Engineer: The target is a DUF3224 domain-containing protein from Actinomycetes, possibly just one domain of it.

Target sequence: MDLHLDTPFSLDTWDGVADPAPADPDAPPTARVVLAKTYTGDQLTGSATGHALTTNGPRGASYVAQERITGTLAGRTGSFVLEHGASMGEGAPTAQWARVVAGSGTGELTGLQGTGVVAHQLLTLDVVLPD

Starting minibinder, 67 residues: MTDKEIVEKAIELVAKANDAETVKIVQSLTDEQKEVAKELHEEAVKNDKVSEEMKSTMSDVLLISLV

Predicted starting complex, target first:
Amino acid sequence: MDLHLDTPFSLDTWDGVADPAPADPDAPPTARVVLAKTYTGDQLTGSATGHALTTNGPRGASYVAQERITGTLAGRTGSFVLEHGASMGEGAPTAQWARVVAGSGTGELTGLQGTGVVAHQLLTLDVVLPD
Amino acid sequence: MTDKEIVEKAIELVAKANDAETVKIVQSLTDEQKEVAKELHEEAVKNDKVSEEMKSTMSDVLLISLV
């Protein structure tokens, strides 16, 4: 079954710890971030915990994240891991992406696949559910 | 407030304290306001009078707005 989701969320936690300062004073800092989210869509409700890796400097920034979403998707209860990221900055192509980590689904979400985008407090996913 | 004034306020708040309430404010920026934030950052990068610290604060606002 193929399904399109537009799921509002709130970012409840974005708590970062900087990596050790690089020896090169021009190198932008990197960090590890703990995140938590609440998803409140009509077809996806749940909560998530996870983490991100960031680079955040004066001329550009990027993150990559994984979060486990636990809840109900289209009436099916379980969990899955969403990986996502974004990048921006001088001379770099802008990128925003999200996908369901293959094999990460549990419970009634076993075999879930999907791709999408995280932007503007909205998770947009196109998912495939096993029949 | 104008979109620019809203974005400048968000940048100021992140510069002072990057706490959970500030993150929520940045997360609430509209698509138009995020575009303004991107434009302000692009201009700041070209301006030697803007500190490197302020440029990094502006990129942090953009990053938080995409998560």

What is the site like?

Analyst: Target strands present L11, W14, Y63, M88 and polar N56, while loops supply P58, R59, H120 and Q121. All structures here, and all judgements of binding, are computed rather than measured.

Engineer: Is the binder edit K34R favourable or unfavourable for binding?

Analyst: Strongly favourable in the prediction, so this mutant becomes the baseline. Lysine and arginine both rest against target H120. Elsewhere, binder Q27 gains a hydrogen bond to target Q121, and binder D19 gains one to the target's G16 backbone while nearing its like-charged D15. The benefit may be indirect.

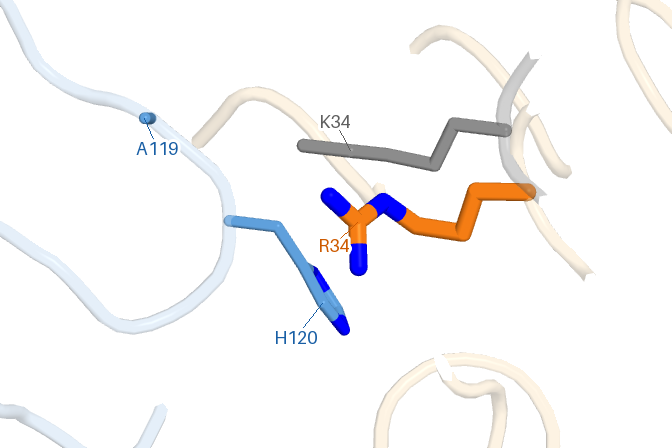
K34R beside target A119 and H120, with the old side chain gray, the new one orange and target residues blue. Here and below, any dashes link polar atoms that lie close in one sampled model; the description keeps to bonds found in a majority of the models.

Engineer: What verdict would you give T30S?

Analyst: Unfavourable; predicted binding goes down. Neither side chain at this loop position keeps contact with the target, so the contacts offer no explanation.

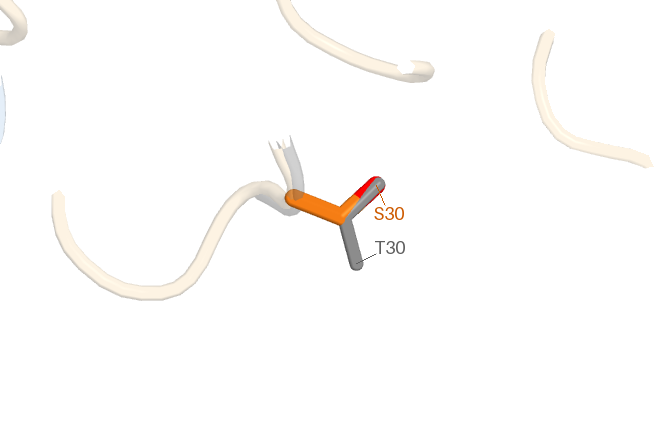
T30S, with no target residue close enough to draw.

Engineer: Would you anticipate the S59A mutant binding less well than the baseline?

Analyst: Yes, much weaker binding is predicted. The serine hydrogen-bonds to target N56 and the G57 backbone. Alanine only grazes them, and losing the hydroxyl probably removes a polar anchor.

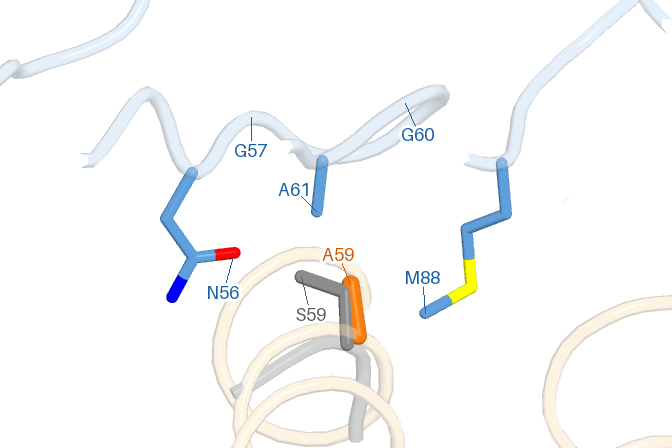
S59A near target N56, G57 and A61.

Engineer: After H41R, does the binder bind more or less avidly?

Analyst: Far less avidly, by prediction. Histidine hydrogen-bonds to the target's P58 backbone and lies against its R59. Arginine hardly reaches either; a long cation may sit poorly beside another arginine.

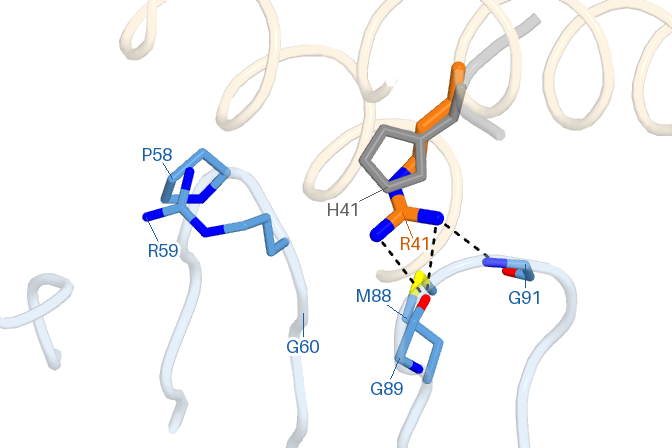
H41R near target P58, R59, G60 and M88.

Engineer: Do V23I and L63I together improve complementarity?

Analyst: No, modelled binding worsens greatly. Position 23 still meets target L11 and W14, while position 63 trades target T54 for M88 and keeps A61, S62 and Y63. The altered shapes may fit less well together, but neither edit can be singled out.

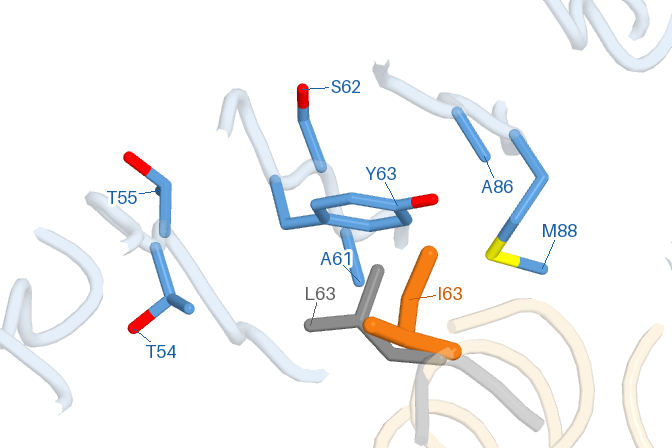
L63I among target T54, A61, Y63 and M88.

Engineer: Is it true that V23Y would leave binding unaffected?

Analyst: No, binding is expected to drop sharply. Valine touches target L11 and W14, whereas tyrosine keeps only W14. Its large ring may be too bulky for this spot.

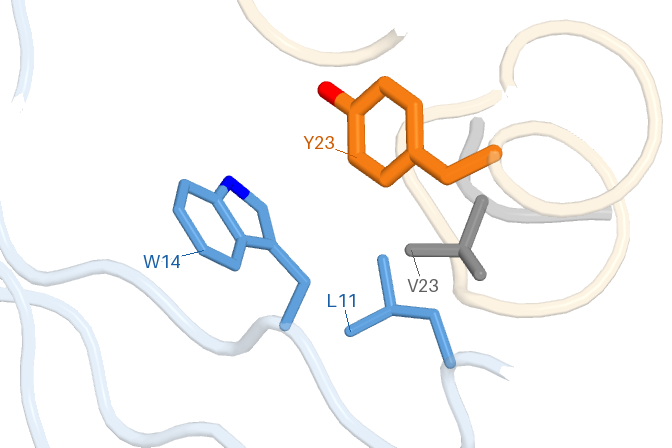
V23Y beside target L11 and W14.

Engineer: Is I64W with S65T favourable or unfavourable?

Analyst: Very unfavourable for predicted binding. Tryptophan contacts target W14 as isoleucine does, adding bulk without a new partner. Threonine stays against target H120, but the backbone hydrogen bond from position 65 disappears. Either edit could contribute.

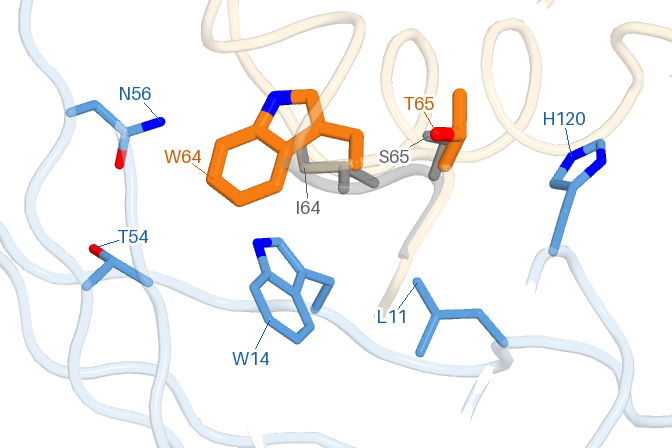
I64W and S65T with target L11, W14 and H120.

Engineer: What is your verdict on K55L?

Analyst: Unfavourable; computed binding falls a long way. Leucine preserves the contact with target P58 and removes a positive charge near target R59. That sounds helpful, so the local contacts do not account for the loss.

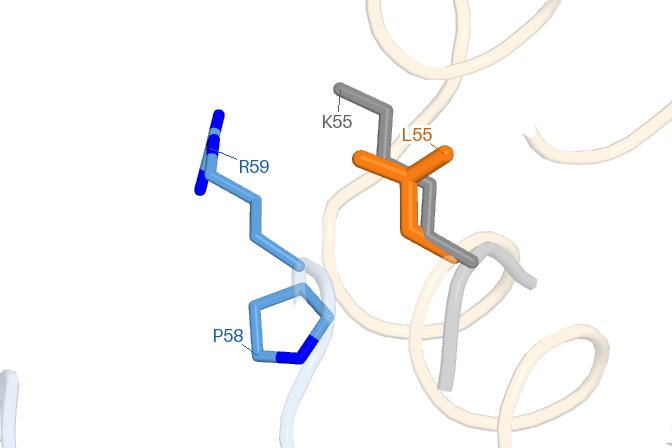
K55L beside target P58 and R59.

Engineer: Is the mutant with E8K and S59A expected to bind less well than the baseline?

Analyst: Yes, far weaker binding is expected. Position 8 has no lasting target contact either way, while alanine again gives up the hydrogen bonds to target N56 and G57. S59A alone fares similarly, so it could suffice to explain this.

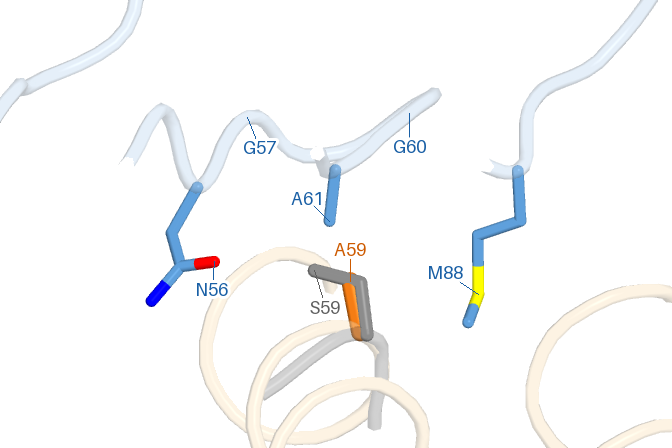
S59A with target N56, G57, G60 and A61.

Engineer: With S59T, is binding more or less avid?

Analyst: Less avid, the prediction suggests, though the drop is smaller than with alanine. Threonine retains the hydrogen bonds to target N56 and G57. The hydroxyl thus seems valuable, and the extra methyl may be awkward to accommodate.

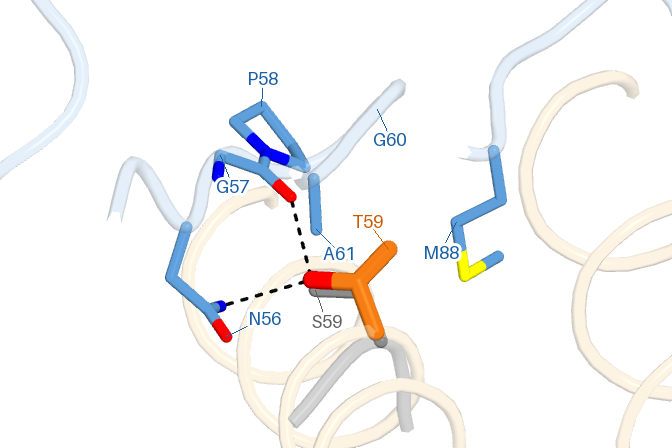
S59T near target N56, G57 and P58.

Engineer: Does E52D with V67I make the interface more complementary?

Analyst: No, predicted binding is much worse. The shorter aspartate still touches target P58 but loses the salt bridge to R59. Isoleucine keeps target W14 and Y63, loses L11 and makes a backbone hydrogen bond to K37. The missing salt bridge is a plausible cause, though the edits are not separated.

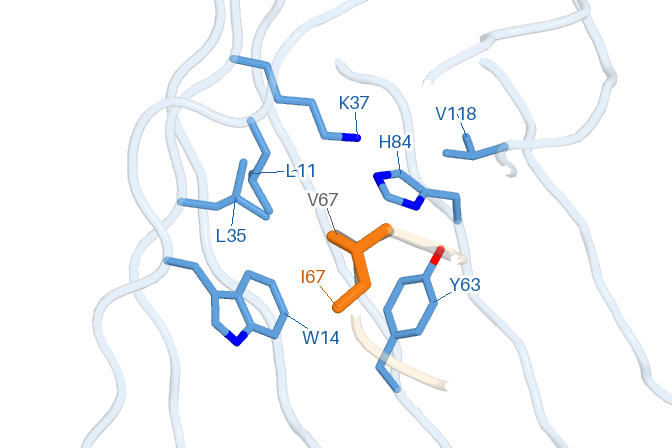
V67I among target L11, W14, K37 and Y63.

Engineer: Would S65T alone leave binding unaffected?

Analyst: No, modelled binding drops. Threonine keeps serine's packing and backbone hydrogen bond with target H120, leaving no clear local cause. As in most mutants so far, the contacts that binder D19 and Q27 gain with K34R vanish. The drop is smaller than with I64W included, suggesting that tryptophan carries its own cost.

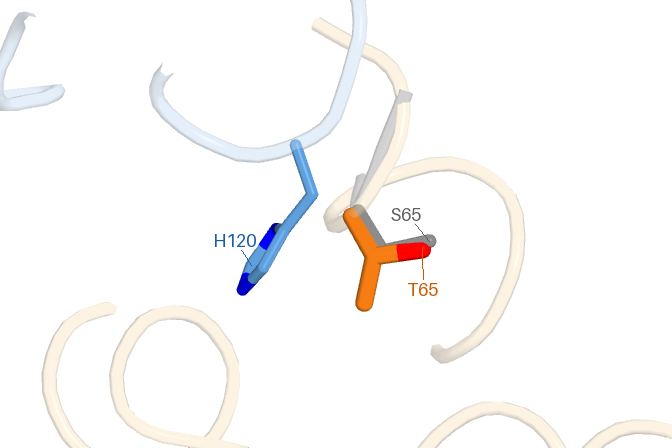
S65T beside target H120.

Engineer: State whether H41F with D60K is favourable or unfavourable.

Analyst: Favourable in the prediction, and both edits join K34R in the baseline. Phenylalanine gives up histidine's hydrogen bond but lies against both target P58 and R59, whose ring and long side chain suit an aromatic face. Lysine loses aspartate's hydrogen bond to target N56, which gains one from the backbone of binder S56. Binder L66 also picks up target Q96 and A119. The credit belongs to the pair.

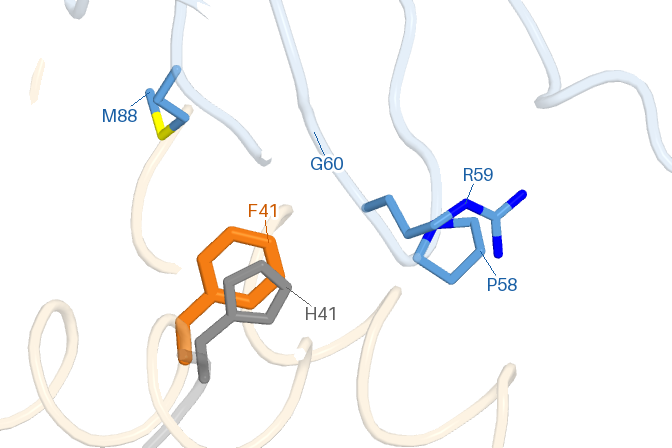
H41F near target P58, R59, G60 and M88.

Engineer: What verdict would you give Q27K with L63I?

Analyst: Neutral; predicted binding is about flat, and the baseline stays. Lysine loses glutamine's side-chain hydrogen bond to target Q121, gains one to S10 and keeps L11. Isoleucine exchanges target T54 for A86, and binder S59 loses its bond to target N56. Gains and losses may offset each other.

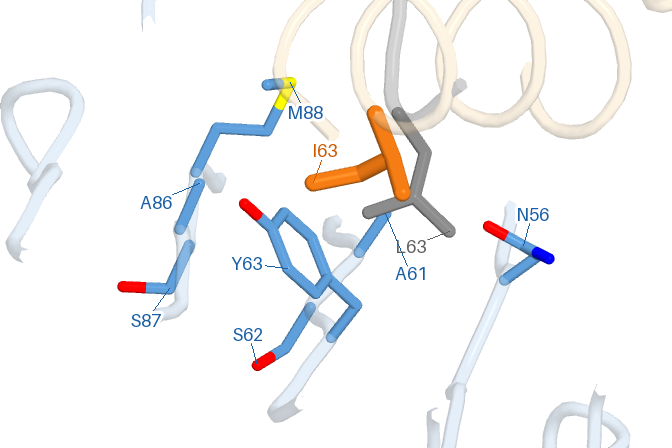
L63I among target A61, S62, Y63 and A86.

Engineer: Would you anticipate V23I with R34W binding less well than the baseline?

Analyst: No, comparable binding is predicted, and neither edit is kept. Isoleucine adds target D12 and T13 to L11 and W14, while tryptophan takes arginine's place against target H120. Binder Q27 loses its hydrogen bonds to target Q121, perhaps cancelling the extra packing.

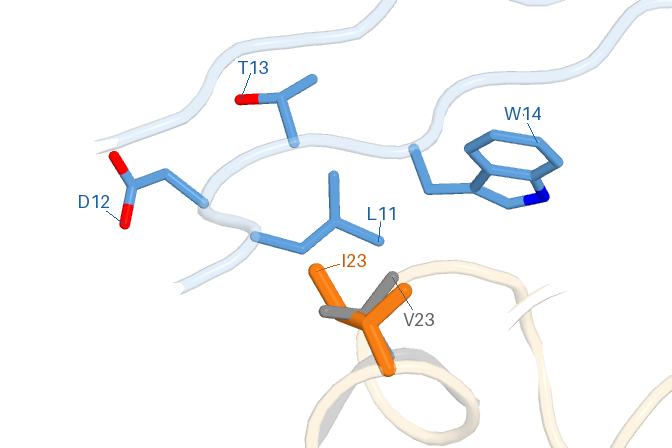
V23I beside target L11, D12, T13 and W14.

Engineer: After V23A and R34K, does the binder hold on more or less avidly?

Analyst: Apparently neither; computed binding looks unchanged, so the baseline stands. Alanine only brushes valine's partners, target L11 and W14. Lysine stays against target H120 and adds a hydrogen bond to Q121. Despite the earlier gain from K34R, arginine seems dispensable in this combination.

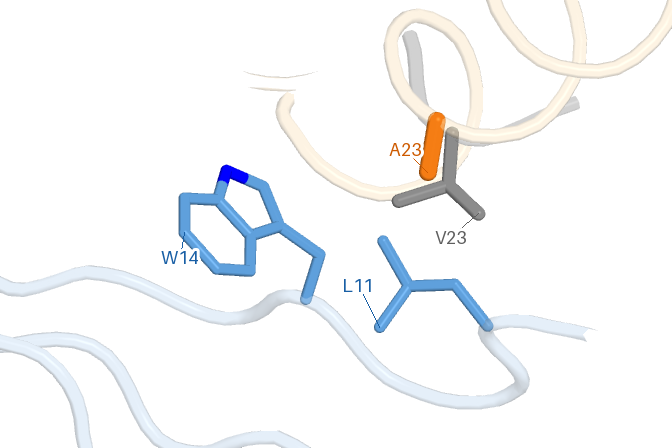
V23A beside target L11 and W14.

Engineer: Which design is best overall?

Analyst: The one carrying K34R, H41F and D60K, predicted to bind far better than the start, with a confidently modelled interface.

Its sequence: MTDKEIVEKAIELVAKANDAETVKIVQSLTDEQREVAKELFEEAVKNDKVSEEMKSTMSKVLLISLV

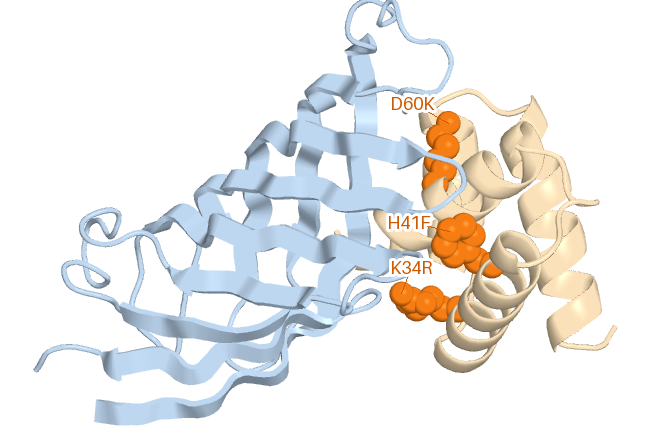
The final complex, with the target pale blue, the binder pale orange and the side chains changed by K34R, H41F and D60K as orange spheres.

Engineer: What does this target want from a binder?

Analyst: The predictions favour a hydrophobic end to the binder, with L62, L63, I64, L66 and V67 covering the target strands around L11, W14, Y63 and M88. Along target N56 to R59, they favour a small hydroxyl at binder position 59, lysine at 55, phenylalanine at 41 paired with lysine at 60, and probably glutamate's reach at 52. Near target H120 and Q121, the best design uses Q27, R34 and S65, although 27 and 34 accept alternatives in combination.

Binder position 23 appears to suit a small or medium aliphatic side chain. The predictions argue against tyrosine there, and against arginine at 41, leucine at 55, alanine or threonine at 59, threonine at 65, serine at 30 and probably tryptophan at 64. Context matters too: V23I and L63I fare badly together, yet each is tolerated with another partner on a later baseline.